# Design review: a nanobody against a Flavobacteriaceae toxin

Target toxin: MISGYTLSQEADDEIEDIFEYGEHKFGTSKAIEYLIGMNNHFEAIAKNPDIGKERKEIKDGLFSFPYVSHIIFYRKMDGYVRIIRVLYGGRDLIKFLF

Starting nanobody: EVQLVESGGGVVQPGGSLRLSCAASGFSLSDYYMYWYRQAAGIERELIASIRPSGKTFYVDSVKGRFTISRDNSENTMYLQMNSLRAEDTGLYYCARRAAPPIRDIAGFDYWGQGTLVTVSS

The site centered on a target helix bearing the acids Asp12, Glu16, Asp17, Glu20 and Glu23, followed by His24 and Lys25. Beside them lay a largely hydrophobic patch of Ile15, Phe19, Ile32, Leu35, Met38 and Phe42, bordered by Tyr5 and Asn39. The nanobody met the acids with CDR1, CDR2 and framework residues, and the patch with CDR3. Numbering is sequential along each chain.

All structures and binding outcomes were computed, and none was measured in a lab. Each round's substitutions were made in the working design, the best binder up to that point, and compared with it.

## The acidic helix and Phe19

In round 1, Tyr35His/Arg52Ile/Arg98Met/Pro102Phe was predicted to disfavor binding. Tyr35 had hydrogen-bonded to target Glu16, Arg52 had formed salt bridges with Asp13, Asp17 and Glu20, and the other two had rested against Phe19. The variant could not be placed reliably, so lost polar contacts were only a possible cause.

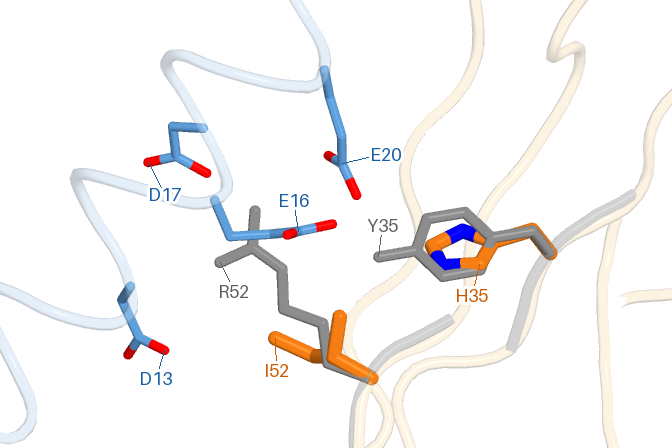
Arg52Ile and Tyr35His on the earlier pose near target Asp13, Glu16, Asp17 and Glu20, with old side chains gray, new ones orange and target residues blue. These views use one predicted model apiece and draw its polar contacts as dashes; the text follows the consensus of the predictions, so the two can differ.

Once Arg52His/Pro102Arg was made in round 2, the binder was expected to grip far more tightly. His52 replaced the arginine's salt bridges with hydrogen bonds to target Asp13 and Glu20. Where proline had met only target Phe19, Arg102 also reached Ile15 and Leu35 and paired with Glu16. Its long, charged side chain plausibly suited this border between hydrophobic and acidic surfaces, though neither substitution was tested alone. Both were kept.

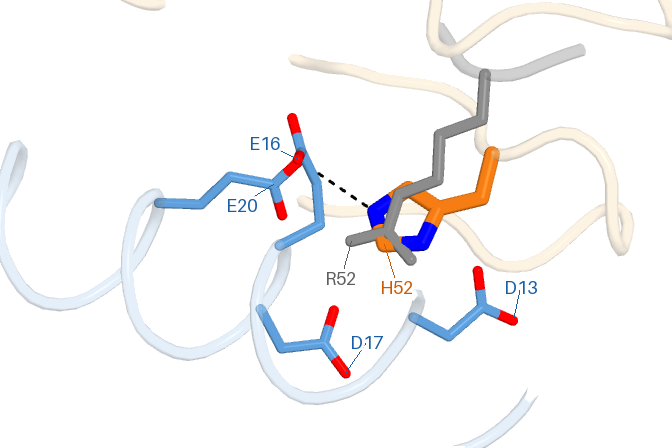
Arg52His beside target Asp13, Glu16, Asp17 and Glu20.

Swapping in His52Leu/Pro101Ile/Asp105Asn/Phe109Pro in round 3 gave a stronger predicted binder. The pose shifted, and Leu52 lay against target Glu20 without the histidine's hydrogen bonds. Pro101 had only grazed target Asp12, whereas Ile101 covered Glu16, Phe19 and Glu20, suggesting that the glutamates' carbon stems offered useful packing surface. Binder positions 105 and 109 made no lasting contact before or after. All four substitutions were carried forward.

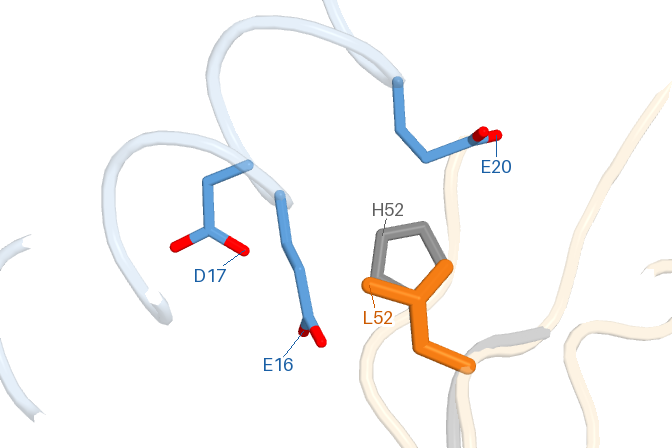
His52Leu near target Glu16, Asp17 and Glu20, with the old binder overlaid on the new pose.

When Tyr59Glu/Arg98Lys was introduced in round 4, the modelled complex was much weaker. Arg98 had lain against target Phe19 while bridging Glu20 and Glu23, and Tyr59 had only brushed His24. No dependable pose emerged, but lysine may have failed to span both acids, or the acidic helix may have repelled the new glutamate.

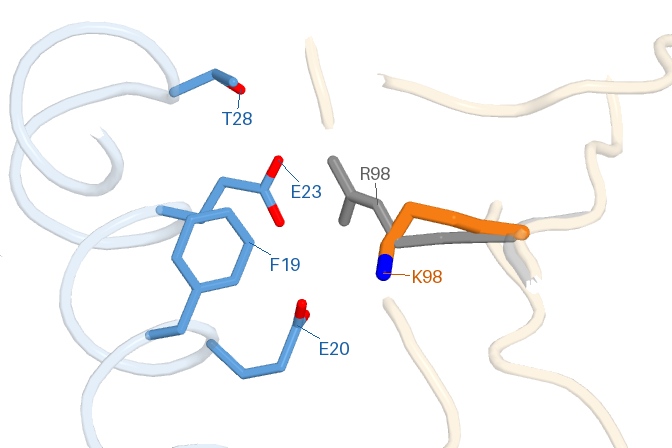
Arg98Lys on the earlier pose near target Phe19, Glu20 and Glu23.

## Around target His24, Tyr5 and Leu35

Under Ser50Thr/Arg104Lys in round 5, predicted affinity fell sharply. Thr50 kept a hydrogen bond to target His24 but lost the one to Glu20. Lys104 still touched target Tyr5, without the arginine's hydrogen bond to it or salt bridge to Glu43. Even these conservative substitutions apparently disturbed the polar geometry.

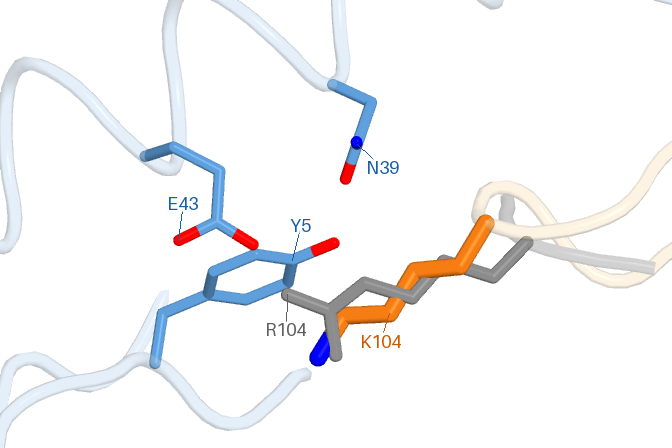
Arg104Lys beside target Tyr5, Asn39 and Glu43.

The Phe58Arg/Ile101Val/Ile103Ser/Ile106Met variant of round 6 was expected to bind far more weakly than the working design. Phe58 had spanned target Asp17, Glu20, Tyr21 and His24, while the three isoleucines had covered much of the hydrophobic patch. Lost nonpolar packing was a plausible cause, although the variant's placement was uncertain.

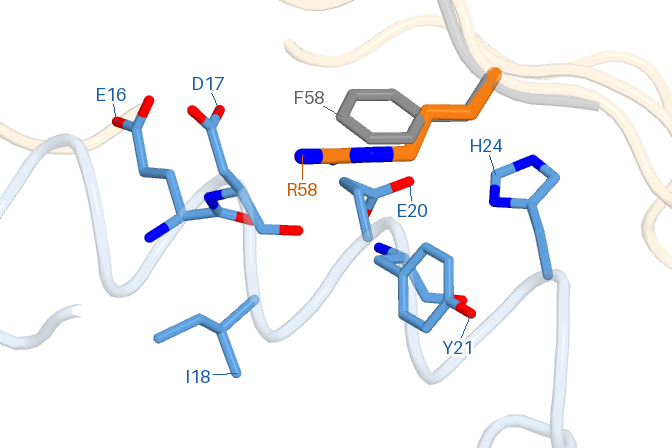
Phe58Arg on the earlier pose near target Asp17, Glu20, Tyr21 and His24.

In round 7, Leu29Ile/Gly108Pro was predicted to favor binding, and both joined the working design. Neither position held a steady target contact before or after, though binder Ile106 gained packing against target Ile32. Proline may have stiffened CDR3, but the contacts explained little.

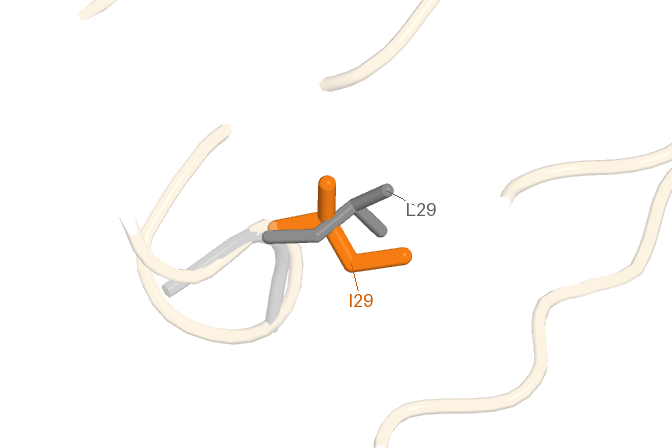
Leu29Ile, with no target residue close enough to draw.

With Ser50Lys/Ile106Leu made in round 8, the modelled grip was much looser. Lys50 paired with target Glu23 in place of serine's hydrogen bonds to Glu20 and His24, and binder Tyr35 also lost hold of Glu20. Leu106 exchanged target Phe19 for Ile36. The new salt bridge apparently did not make up for these losses.

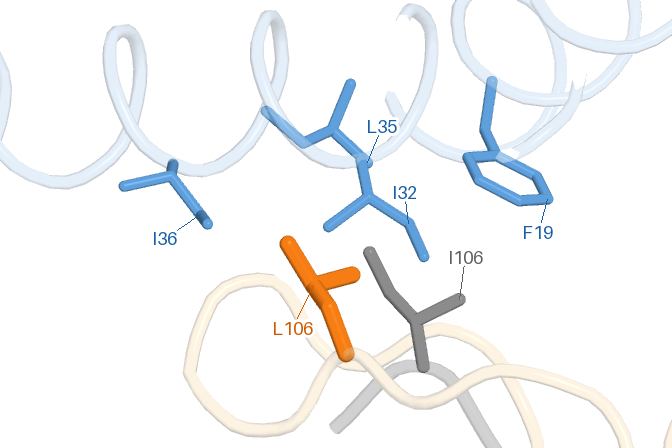
Ile106Leu among target Phe19, Ile32, Leu35 and Ile36.

Swapping in Lys56His/Phe58His/Ile101Lys/Ile106Met in round 9 left a far weaker predicted binder. Both histidines hydrogen-bonded to target Asp17, but Lys56's salt bridge to it was gone. Lys101 merely skimmed target Glu16, and neither it nor Met106 retained packing on Phe19. Placing a positive charge near the acids did not seem to compensate for a poorer fit.

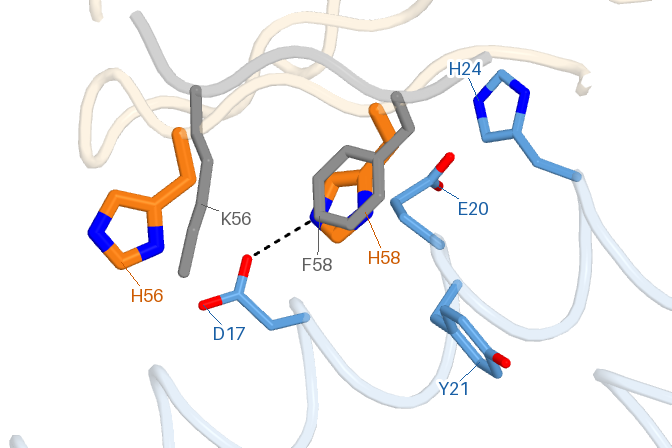
Phe58His and Lys56His beside target Asp17, Glu20, Tyr21 and His24.

When round 10 introduced Tyr35Trp/Ser50Asn, the computed complex was much weaker. Asn50 still hydrogen-bonded to target Glu20 and His24, but Trp35 lost tyrosine's bond to Glu20 and made little contact. Binder Arg98 also lost target Phe19 and its Glu20 salt bridge, perhaps because the larger side chains crowded their neighbors.

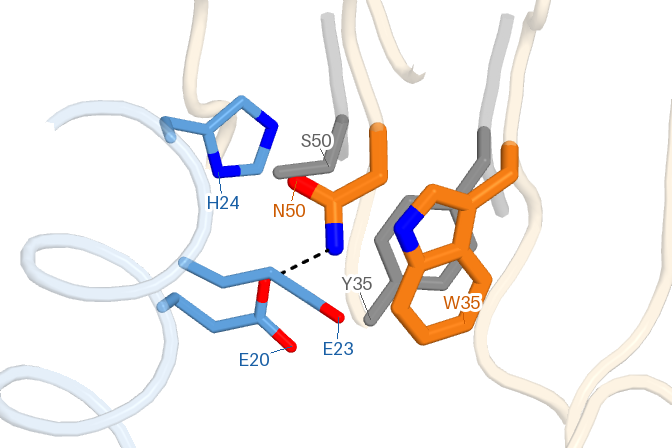
Ser50Asn and Tyr35Trp beside target Glu20, Glu23 and His24.

## The Phe42 pocket and the central glutamates

Under Tyr59Thr/Ile103Thr in round 11, predicted affinity went down. Binder position 59 remained marginal against target His24. Ile103 had filled a target pocket of Ile15, Leu35, Met38, Asn39 and Phe42. Threonine gained a hydrogen bond to Tyr5 but lost Leu35 and Met38, suggesting that the pocket preferred a nonpolar occupant.

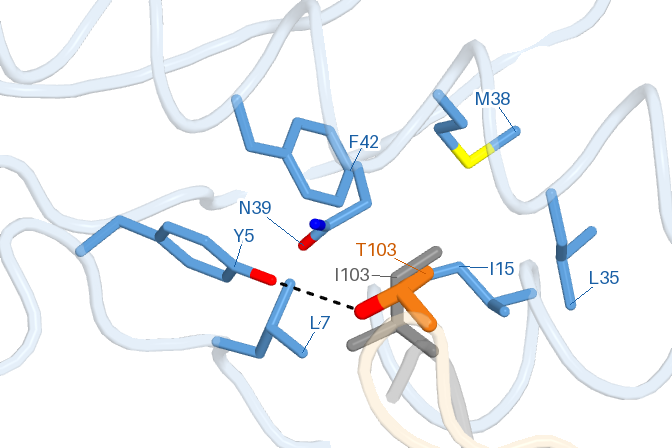
Ile103Thr among target Tyr5, Ile15, Leu35, Met38, Asn39 and Phe42.

The Tyr33Asn/Ile103Val variant of round 12 was expected to bind more strongly, and became the working design. Asn33 preserved tyrosine's hydrogen bond to target Glu16 without its packing. Val103, similar in size to threonine but nonpolar, kept every pocket contact except Met38. Binder Ile101 gained a backbone hydrogen bond to target Glu16, while its packing and Arg98's salt bridge at Glu20 were lost. The smaller pair may have let CDR3 settle differently, but their contributions could not be separated.

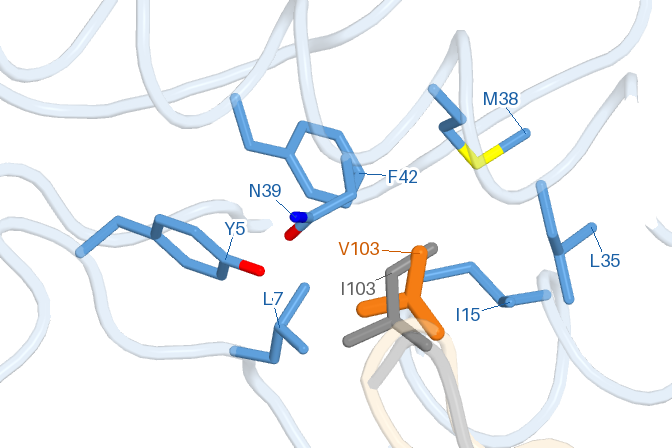
Ile103Val among target Ile15, Leu35, Met38, Asn39 and Phe42.

In round 13, Ser50Arg/Phe58Lys/Ala100Lys/Ile101Asn was predicted to disfavor binding strongly. Ala100 had contributed little contact, but Ser50 and Phe58 had held target Glu20 and His24, and Ile101 had covered Glu16 and Phe19. No trustworthy pose resulted, and the added charge presumably could not replace that fit.

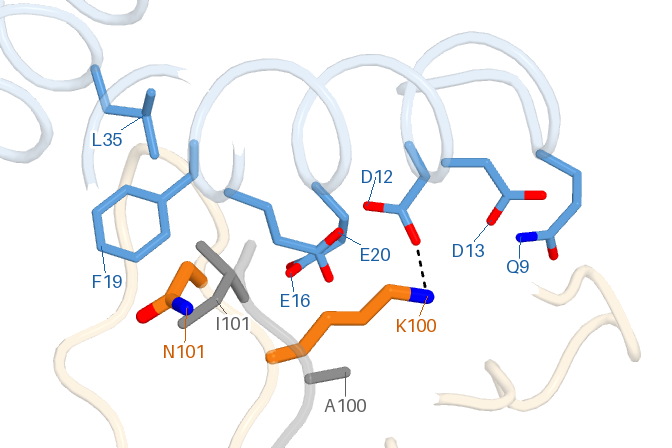
Ile101Asn and Ala100Lys near target Asp12, Asp13, Glu16, Phe19 and Glu20.

Once Phe58Leu/Val103Tyr was made in round 14, the expected grip was far looser. It removed the aromatic ring lying along the target helix and put a bulky one where valine had fitted the pocket. Either could have hurt, and the binding mode was too uncertain to tell.

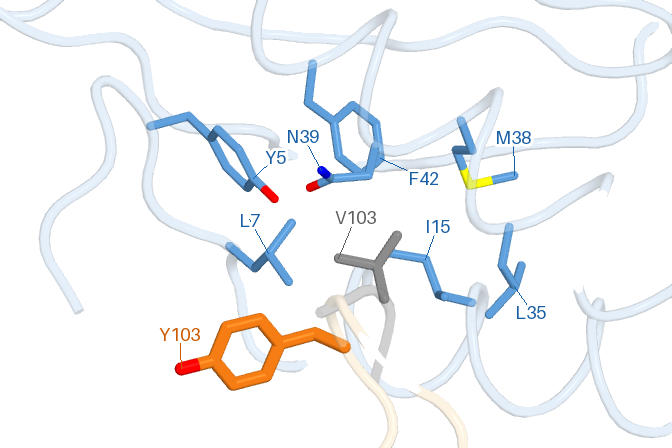
Val103Tyr near target Ile15, Leu35, Asn39 and Phe42.

Swapping in Tyr35Thr/Arg98Gly in round 15 produced a much weaker predicted binder. Tyr35 had hydrogen-bonded to target Glu20, and Arg98 had engaged Phe19 and Glu23. The short replacements probably could not reach those partners, though no reliable pose confirmed this.

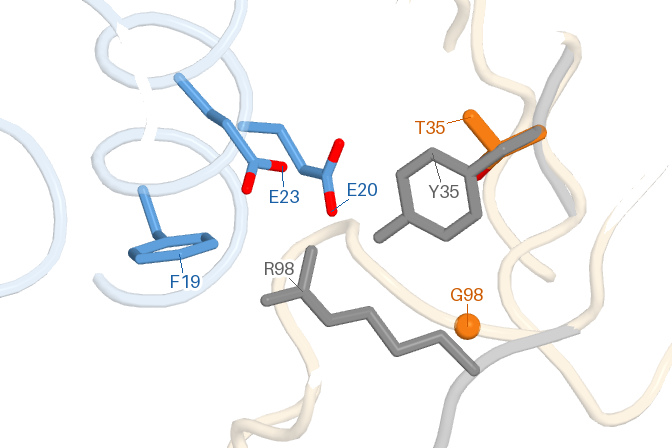
Tyr35Thr and Arg98Gly on the earlier pose near target Phe19, Glu20 and Glu23.

When Tyr35His/Leu52Thr was introduced in round 16, the modelled complex was weaker. His35 retained the hydrogen bond to target Glu20 but not the packing. Thr52 scarcely reached Glu20, whereas leucine had covered it and Glu16. Close packing around these glutamates therefore seemed to matter alongside hydrogen bonding.

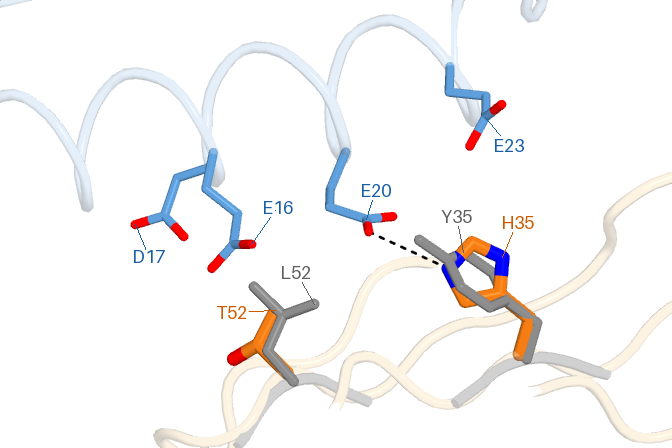
Leu52Thr and Tyr35His beside target Glu16, Asp17, Glu20 and Glu23.

Under Ala100Arg/Val103Tyr in round 17, computed affinity dropped steeply. Arg100 added salt bridges to target Asp13 and Glu16, but Tyr103 lost Ile15, Leu35 and Phe42, lying against Tyr5, Leu7 and Asn39 instead. Together with round 14, this suggested that tyrosine was too large for the pocket.

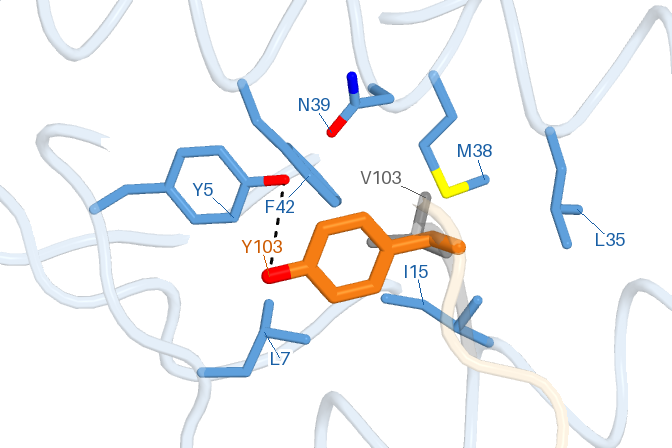
Val103Tyr among target Tyr5, Leu7, Ile15, Leu35, Asn39 and Phe42.

## The whole interface

The best design came from round 12 and was predicted to bind far better than the start. It carried Leu29Ile/Tyr33Asn/Arg52Leu/Pro101Ile/Pro102Arg/Ile103Val/Asp105Asn/Gly108Pro/Phe109Pro.

Final nanobody: EVQLVESGGGVVQPGGSLRLSCAASGFSISDYNMYWYRQAAGIERELIASILPSGKTFYVDSVKGRFTISRDNSENTMYLQMNSLRAEDTGLYYCARRAAIRVRNIAPPDYWGQGTLVTVSS

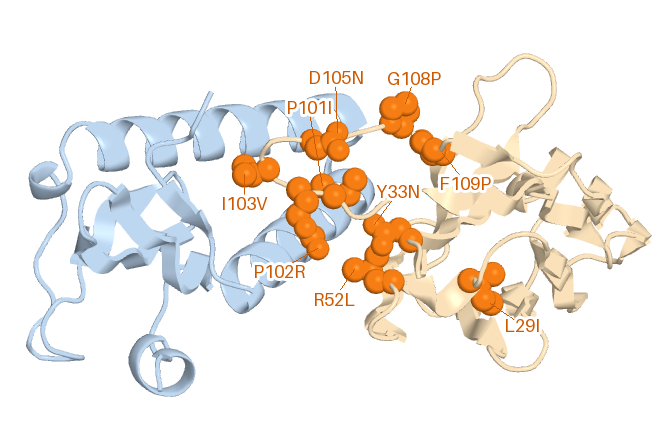
The final complex, with the target pale blue, the binder pale orange and side chains differing from the start as orange spheres.

On the hydrophobic patch, the predictions favored branched nonpolar binder residues: valine or isoleucine at 103 in the pocket, and isoleucines at 101 and 106 against target Phe19. Along the helix, they favored binder Tyr35 and a small Ser50 hydrogen-bonding to target Glu20, with Leu52 and Phe58 supplying packing and Asn33 bonding to Glu16. The preferred design also paired binder Lys56, Asp61, Arg98 and Arg102 with target Asp17, Lys25, Glu23 and Asp12, respectively, and kept binder Arg104 against target Tyr5.

The predictions argued against enlarging binder position 50, putting polar or aromatic residues at 103, replacing Tyr35, Phe58 or Arg98, and adding positive charge at the expense of packing. Because every round combined substitutions, these preferences for individual positions remained inferences.